Substitutions in a nanobody designed against adenosylcobinamide kinase

The starting design is a 122-residue nanobody that sits across several loops and helices of a bacterial adenosylcobinamide kinase, touching it mainly through CDR2 and CDR3. All structures and effects on binding described here are computed predictions, and none has been measured.

Target sequence: MILVTGGMKSGKSRFALNKALGYAKRAFLATGVPFDDEMTERILKHKQERGKLFDTYEEPIHVSNVLKQLDGTYDVILFECITTYLGNLYHYKAEIEKSLNELVDTLSQMKSEVIVVTNEVGWSIVPENKLAREYIQTLGKLNNTLARISQEVYLVVAGIGVRIK

Starting nanobody: QVQLQESGGGLVQAGGSLRLSCAVSGSVSIIQVMDWYRQAPGKQRELVASLLWFGVTEYADSVKGRFTITRDNAKNTVYLQMNSLKPEDTAVYYCHALQLFRTARGGPGEYWGQGTQVTVSS

A model of the two together, with the target as the first chain:
Amino acid sequence: MILVTGGMKSGKSRFALNKALGYAKRAFLATGVPFDDEMTERILKHKQERGKLFDTYEEPIHVSNVLKQLDGTYDVILFECITTYLGNLYHYKAEIEKSLNELVDTLSQMKSEVIVVTNEVGWSIVPENKLAREYIQTLGKLNNTLARISQEVYLVVAGIGVRIK
Amino acid sequence: QVQLQESGGGLVQAGGSLRLSCAVSGSVSIIQVMDWYRQAPGKQRELVASLLWFGVTEYADSVKGRFTITRDNAKNTVYLQMNSLKPEDTAVYYCHALQLFRTARGGPGEYWGQGTQVTVSS
């Protein structure tokens, strides 16, 4: 798999999209959930931008099942994104550890190439909110695990991807 | 930069209701957590309510069932609806925002409003 990470608005989504365009048969796995009208509009805009270039699959929770279903059918699967997926697991009160273990196990066994998009977490602010702390710690551990199983890791800064693994 | 401005504070009788507003301006898209804090005279500041960007809300035990945090994204405004107010809810209420993820301009970041006084009379 290929991991693409970076800050918010770093251009990592465009970088990951351009990398996926190098493959013939392409799927887009979207984890966005419309929690309000503004999020719904954002999801629709992203779908329109990718609609003819990718087969789009929307799955906020059961991502491992969709990945297994798509494996071998596509040359590349663009998974966007880990940050939103983890947020969905917290929102729907899913079994976090079990779901993440299944995801890591599934990604490590895929025949199709998977490009996974995530966010870098900040280290200088510790939220007082317990759930926000748990989220940040969990995301950091997950990103570390995903980087270890990846063949390639890219850090995107100012729209420029730097290979770091 | 992000700026936070509270409004809606005031004097209310015990058992009453009040709605605080926090107008968010500037680079609002970089913010993940919106919080309300309060500080009574001579006490430490305490976290009252949180709204996380994935739609989860959390509350201090002392306000659960009485206070509700919400957001209107069209107005870039966060609200604290306070019902069944008690004299111990008397405090300065602060809006607070966290940037948890880095951006090209740096990060993480923390932002505070100036506060609004809530006074609950018996």
């Amino acid at each position: 798999m290929i991991l693409v990470t970076g800050g918010m608005k770093s251009g990592k989504s465009r970088f990951a999209l351009n990398k996926a365009l190098g493959y013939a048969k392409r799927a887009f796995l979207a984890t966005g959930v419309p929690f309000d009208d503004e999020m719904t509009e954002r999801i629709l805009k992203h779908k329109q931008e990718r609609g003819k270039l990718f087969d789009t699959y929307e799955e906020p929770i059961h991502v491992s099942n969709v990945l297994k279903q798509l494996d071998g059918t596509y040359d590349v699967i663009l998974f966007e994104c880990i940050t939103t997926y983890l947020g969905n697991l917290y929102h729907y009160k899913a079994e976090i550890e079990k779901s993440l273990n299944e995801l890591v196990d599934t990604l490590s066994q895929m025949k199709s190439e998977v490009i996974v998009v995530t966010n870098e977490v900040g280290w200088s602010i510790v939220p007082e909110n317990k759930l926000a702390r748990e989220y940040i710690q969990t995301l950091g551990k997950l990103n570390n695990t995903l980087a270890r199983i990846s063949q390639e890791v890219y850090l995107v800064v100012a729209g420029i991807g730097v290979r770091i693994k | 930069q992000v700026q936070l401005q509270e409004s809606g504070g005031g004097l209310v009788q015990a058992g009453g209701s009040l709605r605080l507003s926090c107008a968010v301006s500037g680079s609002v898209s970089i913010i993940q957590v919106m919080d309300w804090y309060r500080q009574a005279p001579g006490k430490q500041r305490e976290l009252v309510a949180s709204l996380l960007w994935f739609g989860v809300t959390e509350y201090a035990d002392s306000v659960k069932g009485r206070f509700t945090i919400t957001r209107d994204n069209a107005k870039n405004t966060v609200y604290l609806q306070m019902n069944s107010l008690k004299p111990e809810d008397t405090a300065v209420y602060y809006c607070h925002a966290l940037q948890l993820f880095r951006t090209a301009r740096g990060g993480p970041g923390e932002y505070w409003g100036q506060g609004t006084q809530v006074t609950v009379s018996s």

Residues are numbered sequentially along each chain, not by an antibody scheme. In CDR3, F101 lies among target M8, T83, N119, V121 and L139, while its neighbours L100 and R102 form main-chain hydrogen bonds with target G122 and M8. CDR2 sets L52, W53 and F54 against a helical surface that includes target Y90, L131 and Y135. Nanobody Y37 and S50 hydrogen-bond to target E128 and N129, respectively.

Round 1 makes T103→A in CDR3, which comes out ahead of the starting design in the prediction. Threonine only grazes target M8, whereas alanine rests against it, although nanobody P108 loses its packing with target I125. A small nonpolar side chain may fit more easily beside the methionine. This variant becomes the reference, the best design so far, on which further substitutions are made and against which they are judged.

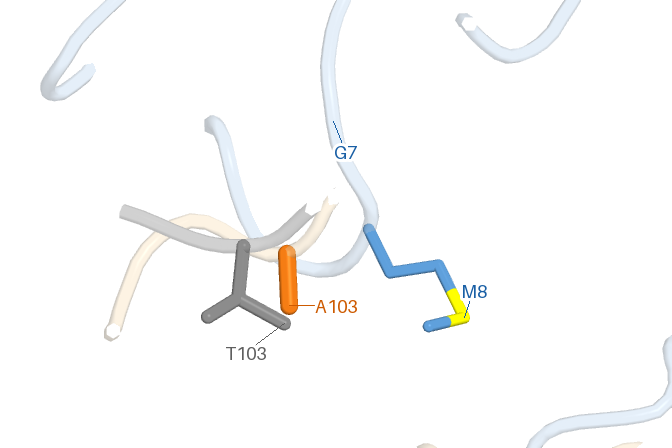
T103→A beside target G7 and M8, with the old side chain in gray, the new one in orange and target residues in blue. In every panel, a dashed line is a polar contact in that particular model; the text follows the consensus of the predictions, so the two can differ.

In round 2, V56→L in CDR2 comes out about level with the reference. Leucine keeps valine's contact with target L131 and extends to Y90 and H91. Elsewhere, nanobody E110 gains target I125 and nanobody L100 loses target P127. The longer reach brings no clear net benefit, so valine stays.

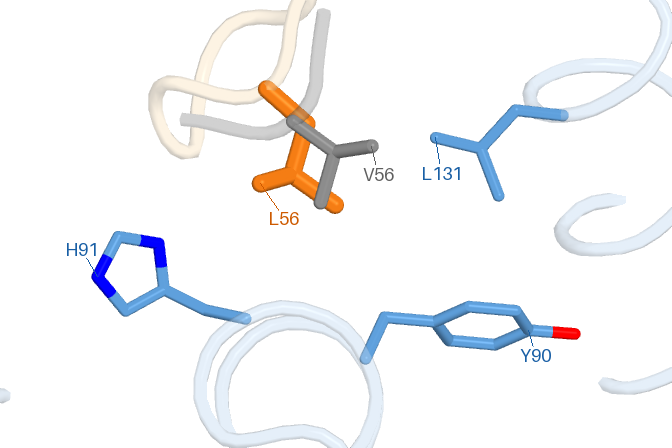
V56→L with target Y90, H91 and L131.

Round 3 tries L98→I in CDR3, and the variant falls behind in the prediction. Both isomers lie against target I125 and P127, so the contacts do not explain the loss. Isoleucine branches closer to the backbone, which may suit this part of the loop less well. Leucine is retained.

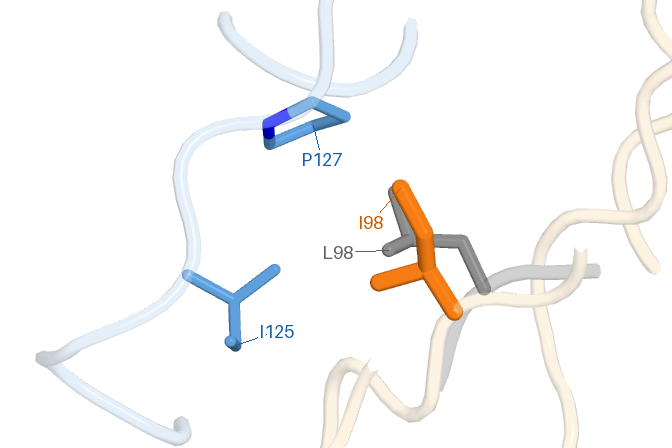
L98→I next to target I125 and P127.

L52→H + Q99→I, in round 4, comes out far behind. In the reference, L52 of CDR2 covers target L131 and A132, and Q99 of CDR3 just brushes target M8. The variant cannot be placed reliably on the target, leaving its contacts unknown. A polar histidine may be a poor match for that nonpolar patch, but either substitution could be responsible, and both are dropped.

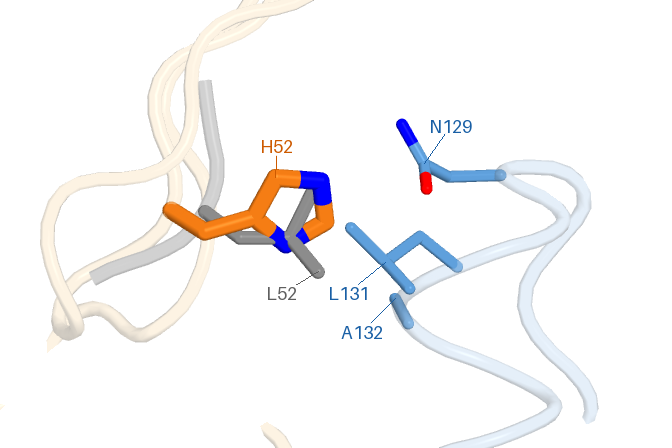
L52→H with target N129, L131 and A132.

Round 5 changes CDR1 with I30→L + Q32→Y, and the prediction puts it far behind. Both original residues have only marginal contact with target M8. The new leucine meets M8 more fully, the tyrosine reaches target I136, and the nanobody shifts. Some contacts form elsewhere, but nanobody L100 loses target P127 and I136, and F101 loses target T83. The added bulk plausibly unseats CDR3, and the pair is not kept.

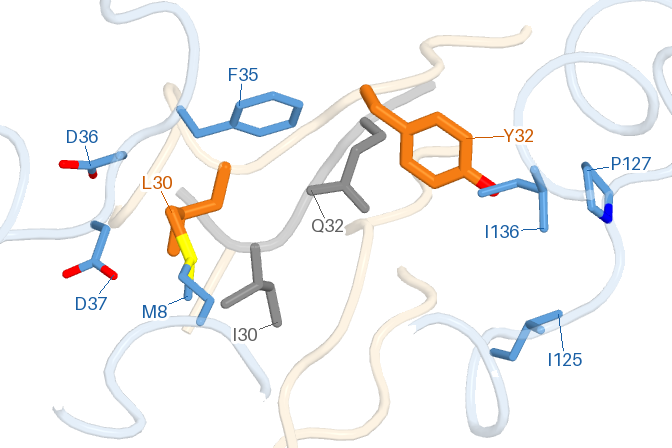
I30→L + Q32→Y amid target residues including M8, F35, P127 and I136.

With L98→P + P108→Y in CDR3, round 6 lands far behind the reference. Beforehand, L98 rests on target I125 and P127, and P108 skims I125; afterwards, no dependable binding arrangement is predicted. Proline restricts the backbone, so adding one and removing another could reshape the loop. The two effects cannot be separated, and the reference stands.

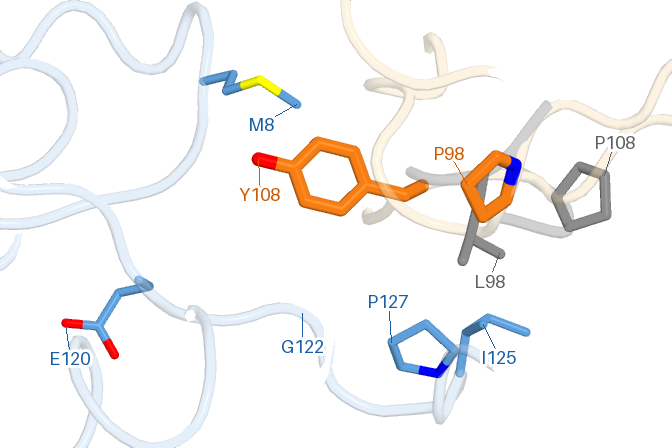
L98→P + P108→Y laid onto the earlier design's pose, near target G122, I125 and P127.

Round 7 makes W53→F in CDR2 and comes out ahead in the prediction. Tryptophan touches target F35 and Y135, while phenylalanine keeps only Y135, and nanobody L100 also loses target P127. These losses do not account for the gain, though the smaller aromatic ring may be easier to accommodate beside the helix. The new reference carries T103→A + W53→F.

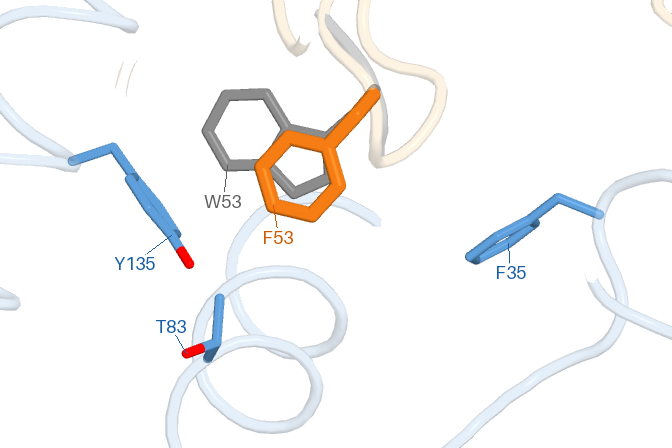
W53→F with target F35, T83 and Y135.

The prediction is essentially unchanged by I30→Y in round 8. In the current reference this CDR1 isoleucine lies against target M8, and tyrosine keeps that contact while adding target K9. There appears to be room for a ring here but little reward for it, and isoleucine remains.

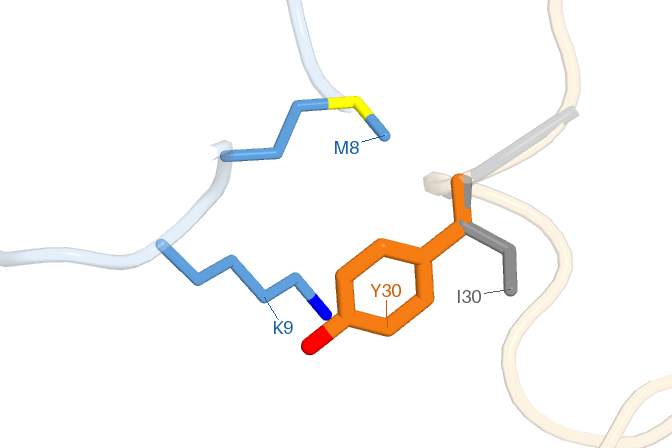
I30→Y beside target M8 and K9.

Round 9 combines L100→Y + R102→L in CDR3 and comes out behind. The main-chain hydrogen bonds persist, from position 100 to target G122 and from position 102 to target M8 and E120. Tyrosine adds target I125 and Y135 to the existing I136 contact, and the new leucine adds target V121 and G122, while nanobody Q99 loses target M8. The broader contact does not explain the setback; crowding around the hydrogen-bonded backbone is one possibility. Neither substitution is carried forward.

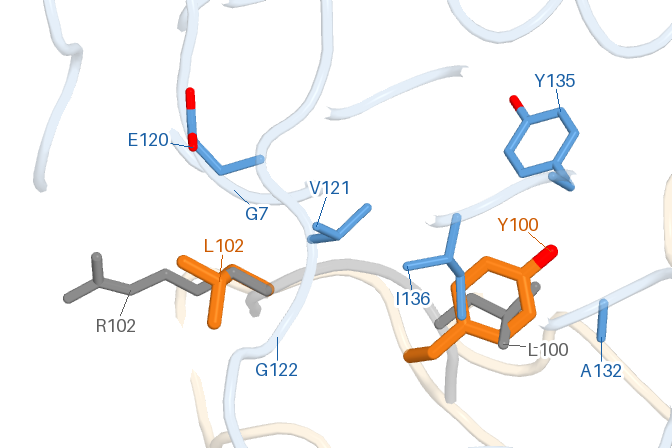
L100→Y + R102→L with target residues including E120, V121, G122, Y135 and I136.

In round 10, S50→N in CDR2 falls far behind in the prediction. Asparagine hydrogen-bonds to target N129 as serine does and also presses against it, but framework L47 loses its contacts with target E128 and N129. The larger side chain may push this target loop away from the framework, so that a similarly polar residue is still a poor replacement. Serine stays.

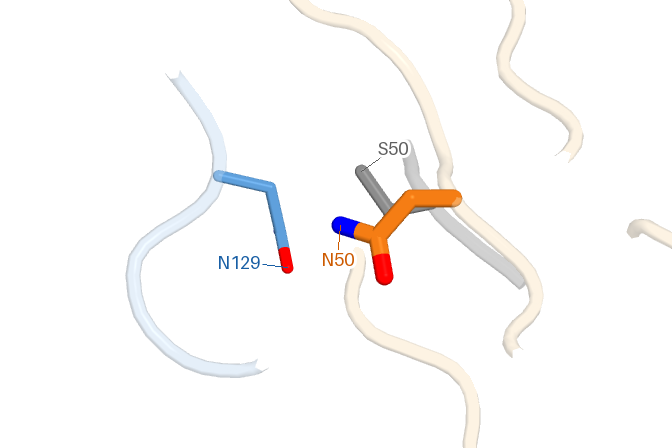
S50→N next to target N129.

Round 11 tests F54→H in CDR2, which comes out far behind. Phenylalanine nestles against target G87, Y90 and Y135, with a hydrogen bond through the backbone to target H91. With histidine, the nanobody's placement becomes uncertain. The site probably favors a nonpolar ring between its tyrosines over the smaller, more polar imidazole, and F54 is kept.

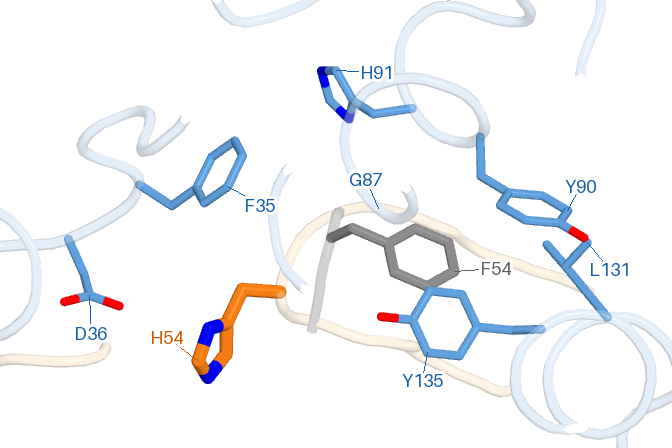
F54→H laid onto the earlier design's pose, with target residues including G87, Y90, H91 and Y135.

Q32→S + L98→A leaves round 12 behind the reference. Nanobody Q32 contacts target M8 and L98 contacts target I125 and P127, but neither shorter replacement holds a consistent contact. Despite some new packing elsewhere, nanobody L100 also loses its main-chain hydrogen bond to target G122. Removing the leucine may loosen CDR3, although its share cannot be separated from that of Q32→S. The pair is set aside.

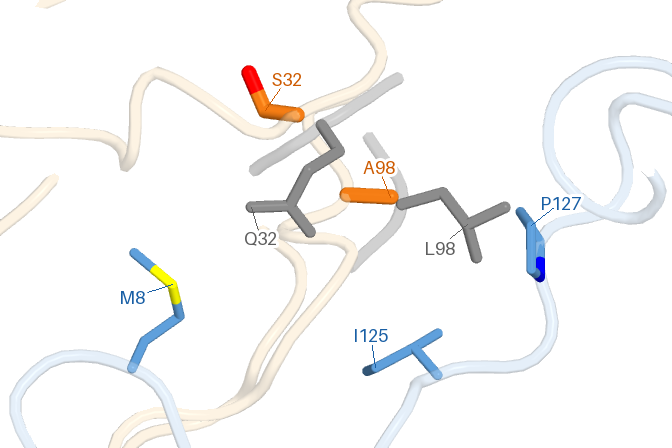
Q32→S + L98→A with target M8, I125 and P127.

Round 13 introduces S29→Y + L52→T, and the variant trails far behind in the prediction. In the reference, S29 of CDR1 lightly touches target M8, K9 and E38, and L52 covers target L131 and A132. The variant has no trustworthy modelled position. Extra bulk at 29 or reduced nonpolar surface at 52 could be the cause, and neither change is adopted.

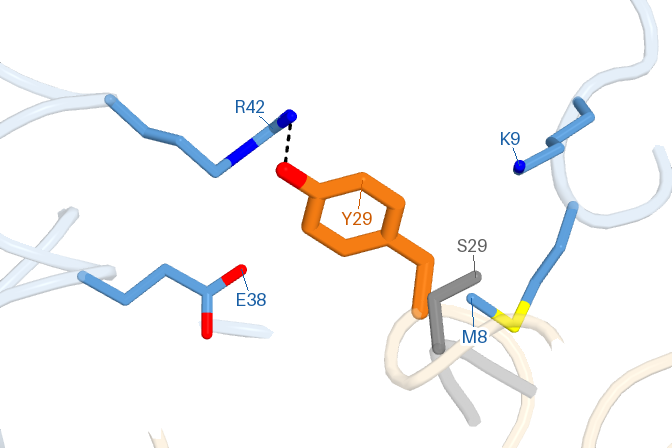
S29→Y near target M8, K9, E38 and R42.

In round 14, L52→F + R102→A comes out ahead. Phenylalanine keeps leucine's contacts with target L131 and A132 and adds N129. Alanine preserves arginine's main-chain hydrogen bonds to target M8 and E120, as well as its packing with E120, suggesting that these do not need the long, charged side chain. Nanobody D35 gains a hydrogen bond to target N129 and R45 a salt bridge to target E128. In exchange, E128 loses its hydrogen bond with nanobody Y37 and its contact with L47, and nanobody V56 leaves target L131. Fuller coverage by the ring may help, but neither substitution is tested alone. Both enter the reference.

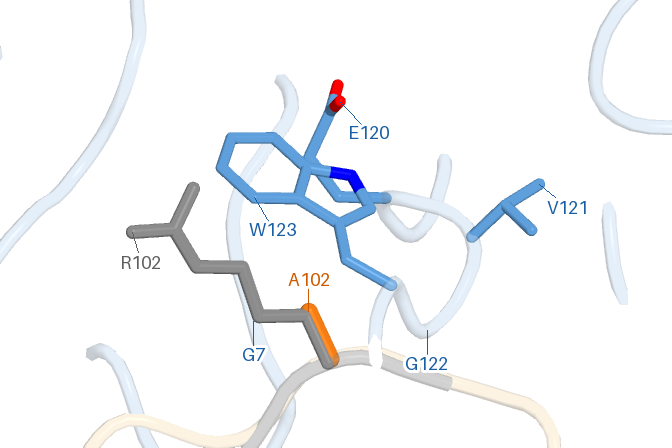
R102→A with target G7, E120, V121, G122 and W123.

Round 15 makes F101→G in CDR3, which the prediction places far behind. Phenylalanine spans target M8, T83, N119, Y135 and L139, and with glycine no reliable complex emerges. The substitution probably both empties this pocket and makes the loop more flexible. Phenylalanine is retained.

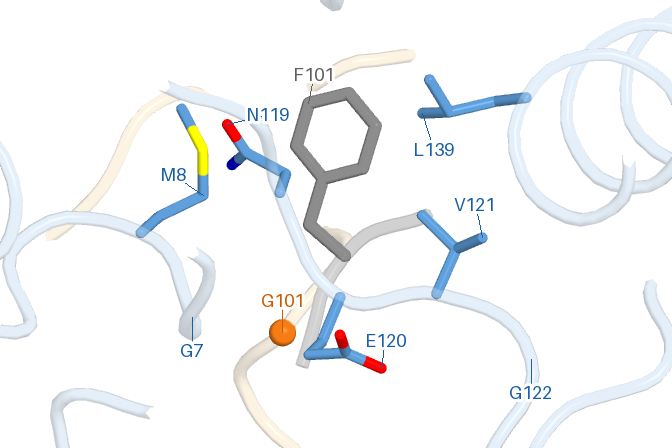
F101→G among target residues including M8, N119, V121 and L139.

The best design overall is that of round 14, carrying L52→F + W53→F + R102→A + T103→A. It comes out far ahead of the starting design in the prediction, and its interface is modelled with confidence.

Final nanobody: QVQLQESGGGLVQAGGSLRLSCAVSGSVSIIQVMDWYRQAPGKQRELVASLFFFGVTEYADSVKGRFTITRDNAKNTVYLQMNSLKPEDTAVYYCHALQLFAAARGGPGEYWGQGTQVTVSS

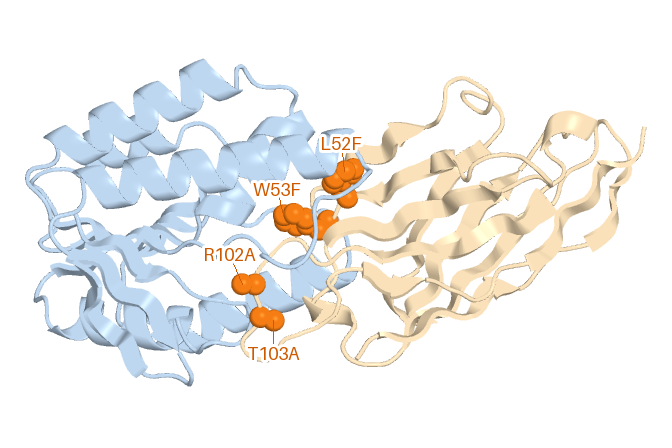
The whole final complex, with the target in pale blue, the nanobody in pale orange and side chains that differ from the start as orange spheres.

Against this target, the predictions favor nonpolar aromatic anchors on the binder: F101 in the pocket between target M8 and L139, and F54 against target G87, Y90 and Y135. Phenylalanine is also preferred to tryptophan at binder position 53, and it does well at 52 when paired with alanine at 102. In CDR3, the favored arrangement has leucine at 98 and 100, small side chains at 102 and 103, and main-chain hydrogen bonds to target M8, E120 and G122. Target E128 and N129 are met by polar binder residues, namely D35, R45 and a compact serine at 50.

The predictions disfavor glycine at binder position 101, histidine at 54, asparagine at 50 and even isoleucine at 98. Polar residues at 52, tyrosine at 29, 32 or 100, and relocated CDR3 prolines are also suspect, though they appear only in paired substitutions. Larger side chains at 30 and 56 touch more of the target without improving predicted binding.